# Fitting an antibody to Aquaporin Z

The target is a Streptococcus protein identified as Aquaporin Z, and this sequence may be just one domain of it: MKEFLMEKIQTSQPYTNAELAWLLENIGHPVPAIRDELVYASFCHIFLEGLVTREQAQSLLQFSQETSPLSLESSTLK

The binder is an antibody Fv, a pair of heavy-chain and light-chain variable domains, which starts as: VH: EVKLVESGPELKKPGETVKISCKASGFKFTGYTVNWVKQAPGKGLKWMGWIFIFLGDPTYADDFKGRFAFSLETSASTAYLQINNLKNEDTATYFCARGLLLDRYMDYWGQGTTLTVSS VL: DIVMTQAPATLSVTPGDRVSLSCRASQSLDGFLYWYQQKSHESPRLLLKYVTELASGIPSRFSGSGSGSDFTLTINSVEPEDVGMYYCQNTLSLPKTFGGGTKLEIK

Co-folded model of the target and the binder:
Amino acid sequence: MKEFLMEKIQTSQPYTNAELAWLLENIGHPVPAIRDELVYASFCHIFLEGLVTREQAQSLLQFSQETSPLSLESSTLK
Amino acid sequence: EVKLVESGPELKKPGETVKISCKASGFKFTGYTVNWVKQAPGKGLKWMGWIFIFLGDPTYADDFKGRFAFSLETSASTAYLQINNLKNEDTATYFCARGLLLDRYMDYWGQGTTLTVSS
Amino acid sequence: DIVMTQAPATLSVTPGDRVSLSCRASQSLDGFLYWYQQKSHESPRLLLKYVTELASGIPSRFSGSGSGSDFTLTINSVEPEDVGMYYCQNTLSLPKTFGGGTKLEIK
Repeated sequence: MKEFLMEKIQTSQPYTNAELAWLLENIGHPVPAIRDELVYASFCHIFLEGLVTREQAQSLLQFSQETSPLSLESSTLK
Repeated sequence: EVKLVESGPELKKPGETVKISCKASGFKFTGYTVNWVKQAPGKGLKWMGWIFIFLGDPTYADDFKGRFAFSLETSASTAYLQINNLKNEDTATYFCARGLLLDRYMDYWGQGTTLTVSS
Repeated sequence: DIVMTQAPATLSVTPGDRVSLSCRASQSLDGFLYWYQQKSHESPRLLLKYVTELASGIPSRFSGSGSGSDFTLTINSVEPEDVGMYYCQNTLSLPKTFGGGTKLEIK
């Protein structure tokens, strides 16, 4: 997944719920190259290029508003 | 260079309305959020909430639900803070700050807009 | 809401001193703790991210440590331009609460 998503930033392809779930699970990754250069950069790319549906974007917004994001069920993005 | 430039100082009376602007440049605006932070004179920083630029959806901290409204003019890369029915307790400096929806920090800040509300 | 408590409220030091500023959260933050510096009449600037990582352009005399709910900002050798307010911030959950701040001043 990691290597695939590193390459995907160079494209304008829509993101799947599985790919978004992986990115969400890695927001706090201890390796800066993964946390910043992959995860942070991917979300900037996604919102700039509109690479998610409105429903996916609303789910990401809901995730950001919850008090315990690490306890969020993956079904929110599935 | 990333910049956030806020509108100039405001002097208002109780009951009036103010609209503070935050113009962004040097980055791709729609990829981010704009946070608003209040600092009353001699006091600390208080997070007011943010607006998610991609959807145009604001999120407010509990203390700022009501008289406060975040909005956007995306074509002008500008975020707005509107405060209705001004009260003396609204006297403060208001900062805008860039973040990401799932952001962990606010990396670039505007210079602040000083609002004074007095009779 | 996560409560952020900073101590001391004011820290008076001599240039060259090694100083430490305390930040305590009401619950574990999983490393989602950031530090900001605000000099007099200026906007805040990001100082440290993820407890220990220097933000771009921040001098190496600044460092961060801690885990769970207890964190420390250290200035290895204080310089006169370091005078100002220092705030810690939680970003684990909303609201993104700030601590009350520590004022750093020169004797």

The site on the target is mostly helical. It includes nonpolar residues such as L24, F43, F47, L60, L61 and F63, the charged neighbours R35 and D36, and loop residues such as I27, V52 and T67. Numbering runs sequentially along each chain, with no antibody scheme applied. Every structure and binding outcome here comes from computation, and none has been measured.

## 1. Heavy-chain F54R

Heavy-chain F54, in CDR-H2, rests against the target's F47, G50, V52 and A57. Should F54R be kept or cut, or does it make no difference?

Cut it: predicted binding is far worse than for the starting design, and the mutant has no reliable bound structure. Arginine probably suits this nonpolar patch poorly, since it brings a charge with nothing there to pair with.

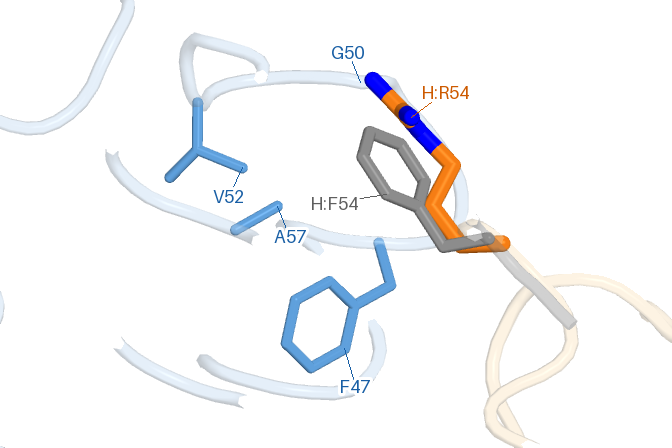
Heavy-chain F54R is overlaid on the earlier design's pose by the target's F47, G50, V52 and A57, with the old side chain gray, the new one orange and target residues blue. Here and below, any dashes link polar atoms that lie close in one sampled model; the text counts only contacts that most of the models share.

## 2. Heavy-chain L100F

Heavy-chain L100, in CDR-H3, contacts the target's Y40 and C44. Is L100F expected to increase affinity?

Yes, a large increase is expected, and this mutant becomes the running best. In this model F100 lies steadily against only C44, so the contacts do not explain the gain. A broad, flat ring may fit this aromatic stretch of helix better than leucine does.

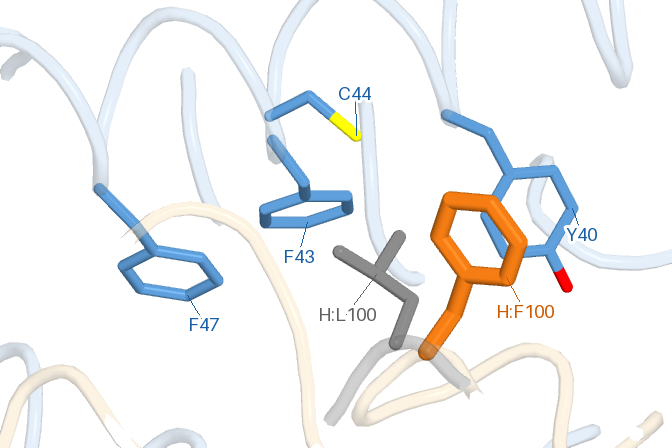
Heavy-chain L100F is shown with the target's Y40, F43, C44 and F47.

## 3. Heavy-chain T30Y

Heavy-chain T30, in CDR-H1, only grazes the target's F47. Would T30Y bind any differently from the running best?

Yes, it is predicted to bind more weakly, so it is dropped. Y30 still just brushes F47, while light-chain L94 picks up the target's S64. The ring seems to add bulk without useful packing, though the contacts give no clear cause for the loss.

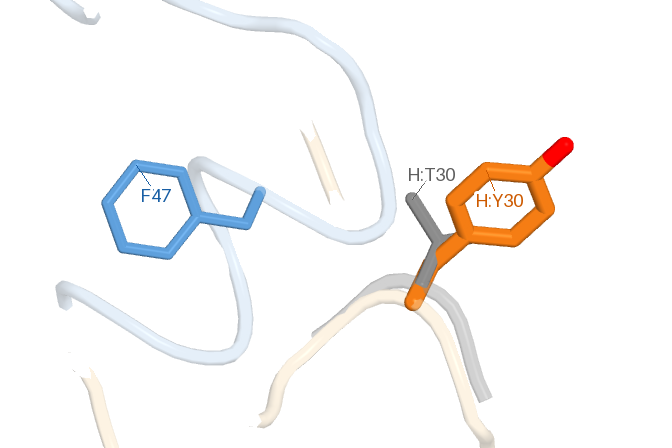
Heavy-chain T30Y is shown beside the target's F47.

## 4. Heavy-chain L55Y and light-chain Y50I

Heavy-chain L55, in CDR-H2, lies against the target's R54, A57 and Q58. Light-chain Y50, in CDR-L2, leans on the target's R35. Would L55Y with Y50I hurt binding?

Yes, the pair is predicted to hurt badly, and no dependable complex emerges. Tyrosine may crowd the helix facing heavy-chain position 55, or isoleucine may be a poor substitute for a ring beside arginine. Neither mutation is tested alone, so the blame cannot be assigned.

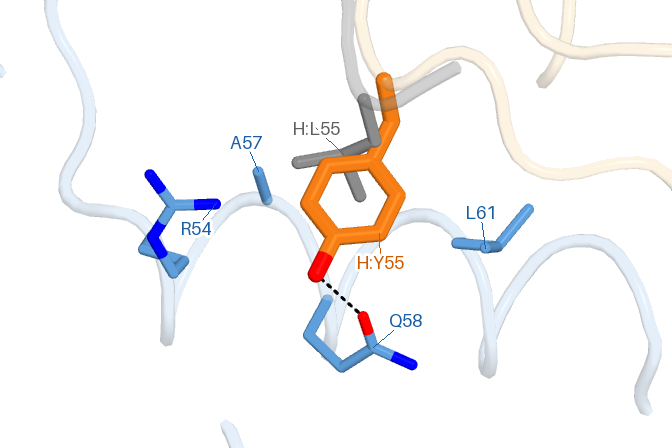
Heavy-chain L55Y is shown with the target's R54, A57, Q58 and L61.

## 5. Heavy-chain F52T

Heavy-chain F52, in CDR-H2, sits against the target's F47 and L61. What is the call on F52T: keep, cut or indifferent?

Cut, because modelled binding worsens sharply and the mutant's placement becomes uncertain. Threonine is short and partly polar, and probably cannot cover the nonpolar surface that the ring spans.

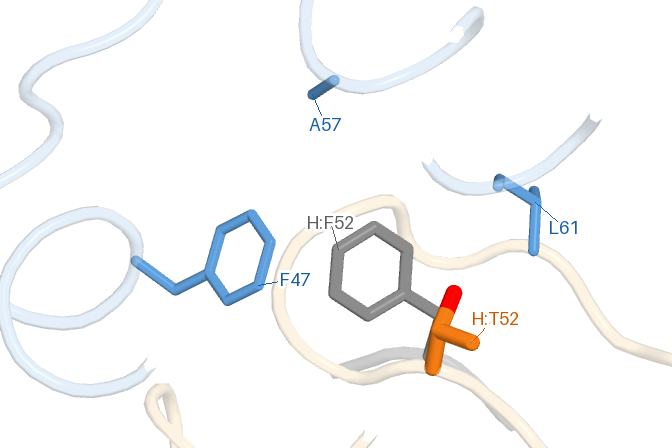
Heavy-chain F52T is overlaid on the earlier design's pose near the target's F47, A57 and L61.

## 6. Heavy-chain F54L and F100Y

Heavy-chain F54 covers the target's F47, G50, V52 and A57, and heavy-chain F100 meets the target's C44. Are F54L and F100Y together expected to raise affinity?

No, a large decrease is expected, with no trustworthy binding arrangement. Leucine keeps the nonpolar character but gives up the flat ring, while tyrosine adds a hydroxyl that may be costly to bury. Either change, or both, could be responsible.

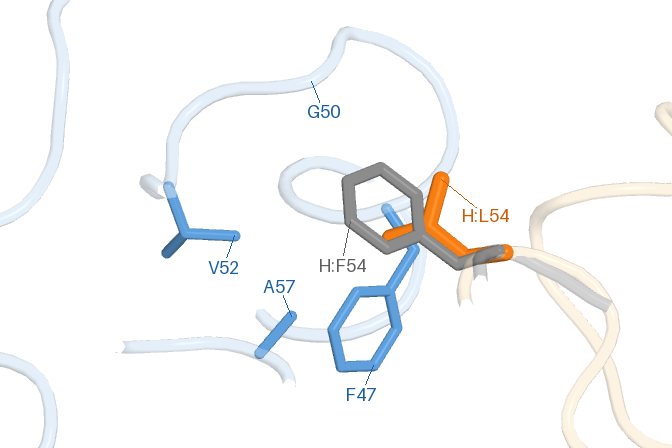
Heavy-chain F54L is overlaid on the earlier design's pose by the target's F47, G50, V52 and A57.

## 7. Heavy-chain L102R

Heavy-chain L102, in CDR-H3, nestles among the target's L24, I27, F43 and F63. Would L102R change how strongly the binder holds on?

Yes, the predicted hold is far weaker, and the mutant cannot be placed with confidence. These target residues form a hydrophobic pocket, where a charge would likely lose its surrounding water and gain no partner.

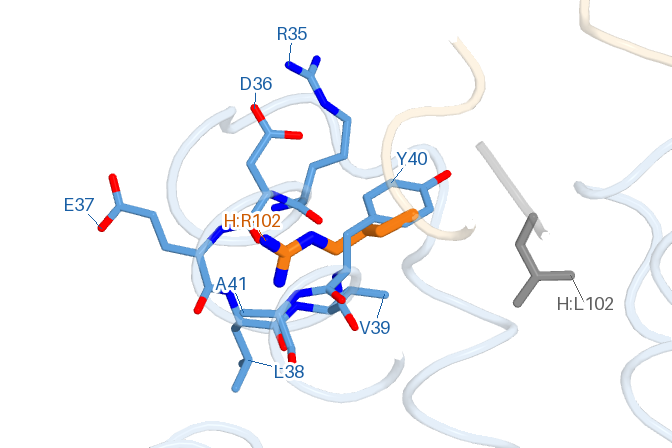
Heavy-chain L102R is overlaid on the earlier design's pose, with the target's R35 through A41 drawn.

## 8. Heavy-chain F52H

Heavy-chain F52 bridges the target's F47 and L61 in the running best. Would F52H harm binding?

Yes, severe harm is predicted, and the bound structure is unreliable. Histidine retains a ring, but a smaller and more polar one. Taken with the threonine result, this suggests that the position needs both size and nonpolar character.

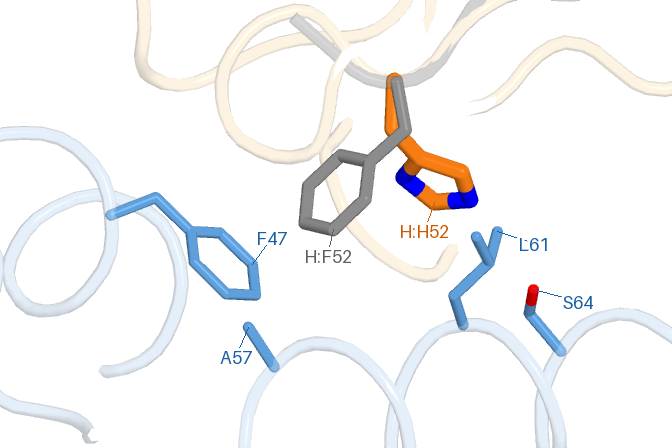
Heavy-chain F52H is overlaid on the earlier design's pose near the target's F47, A57, L61 and S64.

## 9. Light-chain S93N

Light-chain S93, in CDR-L3, touches the target's T67. Is S93N one to keep, one to cut, or a matter of indifference?

Indifferent: computed binding is about level, so the running best stands. N93 keeps the T67 contact and hydrogen-bonds to the backbone of the target's T67 and S68. Such bonds along a loop may simply replace bonds to water, for little net gain.

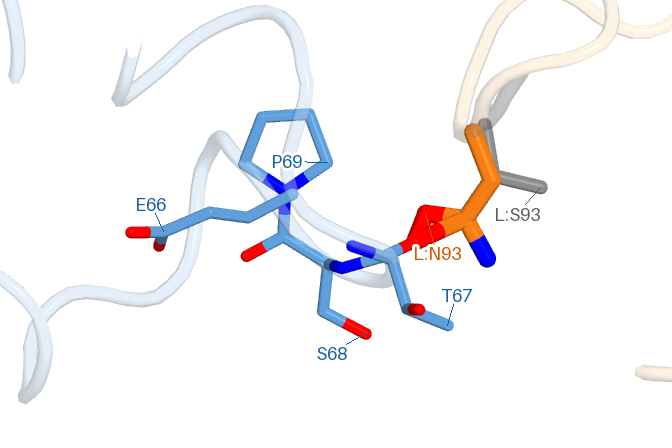
Light-chain S93N is shown with the target's E66, T67, S68 and P69.

## 10. Heavy-chain F54Y and light-chain E53Q

Heavy-chain F54 lies on the target's F47, G50, V52 and A57. Light-chain E53, in CDR-L2, forms a salt bridge with the target's R35 but also sits near its like-charged D36. Should F54Y with E53Q be expected to increase affinity?

No, a decrease is expected, and neither is retained. Y54 preserves the ring's contacts and adds a hydrogen bond to the target's V52 backbone, while heavy-chain L55 reaches the target's L61. However, Q53 hardly meets R35, and light-chain Y50 loses its contact with that arginine. The weakened grip on R35 may outweigh any relief from D36, although the tyrosine could also carry a cost.

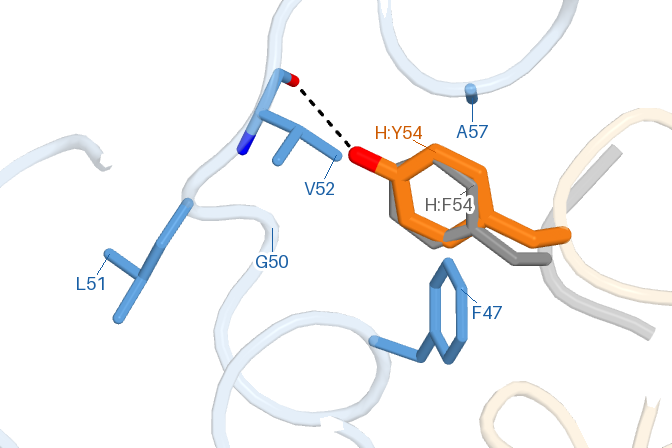
Heavy-chain F54Y is shown with the target's F47, G50, L51, V52 and A57.

## 11. Heavy-chain F52N and R104P

Heavy-chain F52 contacts the target's F47 and L61, whereas heavy-chain R104, in CDR-H3, has no consistent partner on the target. Would F52N with R104P bind differently from the running best?

Yes, far more weakly by prediction, and without a well-defined complex. A small polar residue at position 52 fits the earlier losses there. Proline could also distort CDR-H3, and this mutant cannot separate the effects.

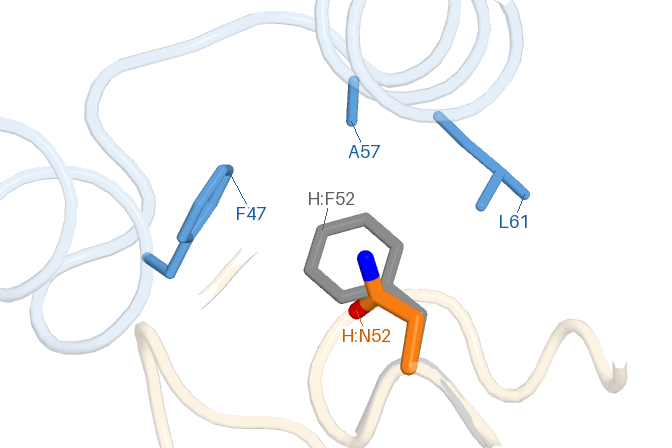
Heavy-chain F52N is overlaid on the earlier design's pose near the target's F47, A57 and L61.

## 12. Heavy-chain T30I and L102F

Heavy-chain T30 skims the target's F47, and heavy-chain L102 occupies the pocket of the target's L24, I27, F43 and F63. Would T30I with L102F hurt binding?

No, the pair is predicted to help, and both enter the running best. I30 settles against the target's L48. F102 keeps the pocket contacts and extends to the target's L60 and S64. Heavy-chain L55 also gains the target's L61, and heavy-chain F100 its F47. Fuller nonpolar packing is the likely reason, but neither mutation can be credited alone.

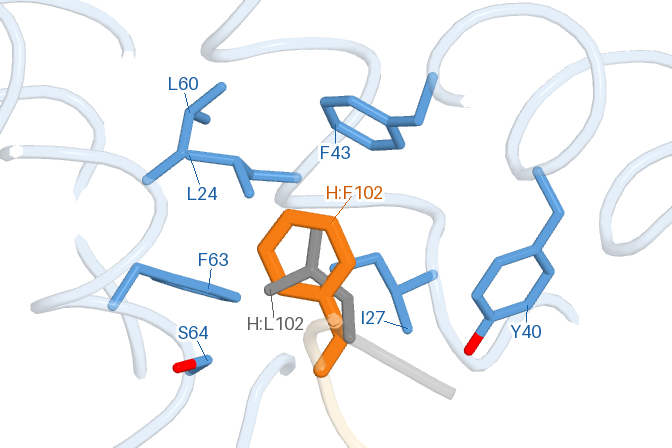
Heavy-chain L102F is shown with the target's L24, I27, Y40, F43, L60, F63 and S64.

## 13. Heavy-chain G31I

Heavy-chain G31, in CDR-H1, makes only glancing contact with the target's F47. Keep G31I, cut it, or call it even?

Call it even: predicted binding is essentially flat, and glycine stays. I31 reaches the target's C44 and L48, but heavy-chain F100 loses C44 and heavy-chain L101 loses the target's F47. The added side chain seems to trade one set of contacts for another.

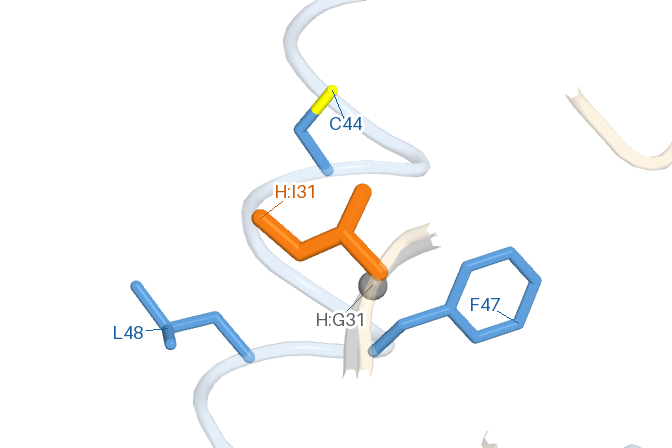
Heavy-chain G31I is shown with the target's C44, F47 and L48.

## 14. Heavy-chain F100L and F102L

Heavy-chain F100 now contacts the target's Y40, F43, C44 and F47, while heavy-chain F102 meets its L24, I27, F43, L60, F63 and S64. Is returning both to leucine, with F100L and F102L, expected to increase affinity?

No, a large decrease is expected, so the phenylalanines remain. L100 keeps only Y40 and C44, and L102 no longer reaches L60. The smaller side chains probably underfill the site. This agrees with the earlier gain from L100F, but does not isolate the contribution of position 102.

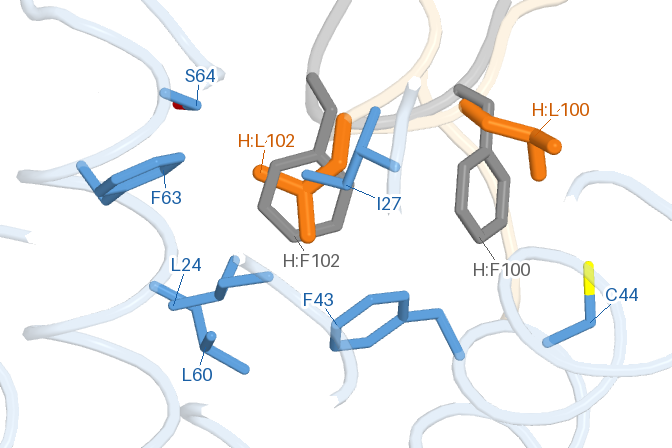
Heavy-chain F102L and F100L are shown with the target's L24, I27, F43, C44, L60, F63 and S64.

## 15. Heavy-chain D103N

Heavy-chain D103, in CDR-H3, rests on the target's P69. Would D103N leave binding any different from the running best?

Yes, binding is predicted to be stronger, and the mutation is kept. N103 itself only brushes the target's I27 and Y40. Next door, heavy-chain F102 gains the target's F47, and its backbone hydrogen-bonds to the target's Y40 and S64, replacing its packing against S64. Heavy-chain L101 loses the target's L60. Removing a charge beside the hydrophobic pocket may let the loop settle more favorably.

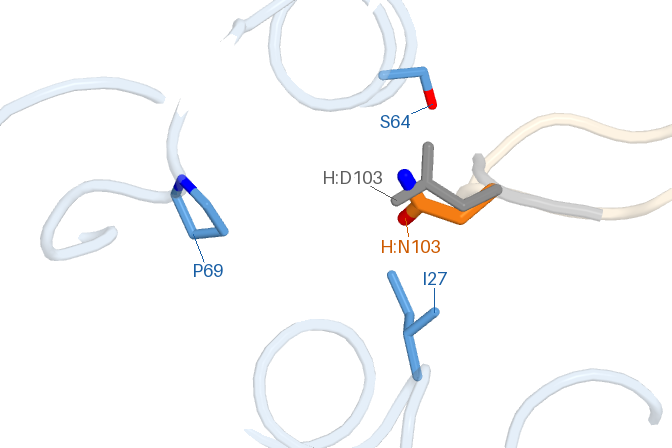
Heavy-chain D103N is shown with the target's I27, S64 and P69.

## The resulting design

The best design overall carries heavy-chain T30I, L100F, L102F and D103N, with the light chain unchanged. It has a confidently modelled interface and is predicted to bind far better than the start.

Its sequence is: VH: EVKLVESGPELKKPGETVKISCKASGFKFIGYTVNWVKQAPGKGLKWMGWIFIFLGDPTYADDFKGRFAFSLETSASTAYLQINNLKNEDTATYFCARGFLFNRYMDYWGQGTTLTVSS VL: DIVMTQAPATLSVTPGDRVSLSCRASQSLDGFLYWYQQKSHESPRLLLKYVTELASGIPSRFSGSGSGSDFTLTINSVEPEDVGMYYCQNTLSLPKTFGGGTKLEIK

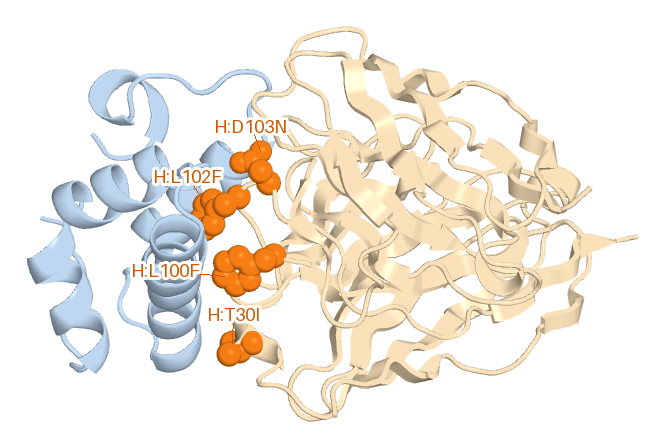
The whole final complex is shown with the target pale blue, the binder pale orange and side chains that differ from the start as orange spheres.

## What does this target want from a binder?

The predictions favor large nonpolar side chains, especially phenylalanine, over the target's hydrophobic face. Heavy-chain F52 and F54 flank the target's F47, heavy-chain F100 covers its Y40, F43, C44 and F47, and heavy-chain F102 fills the pocket lined by its L24, I27, F43, L60 and F63. Heavy-chain I30, L55 and L101 extend this packing, though their separate contributions are unknown.

Beside the pocket, the predictions prefer neutral asparagine to aspartate at heavy-chain 103. Charges belong by the target's R35 and D36, which in the final model pair with light-chain E53 and heavy-chain R104 respectively, while light-chain Y50 leans on R35.

They argue against arginine at heavy-chain 54 or 102, smaller polar residues at heavy-chain 52, and tyrosine at heavy-chain 30. Extra contacts alone are not enough, as heavy-chain G31I and light-chain S93N both make new ones with no predicted benefit.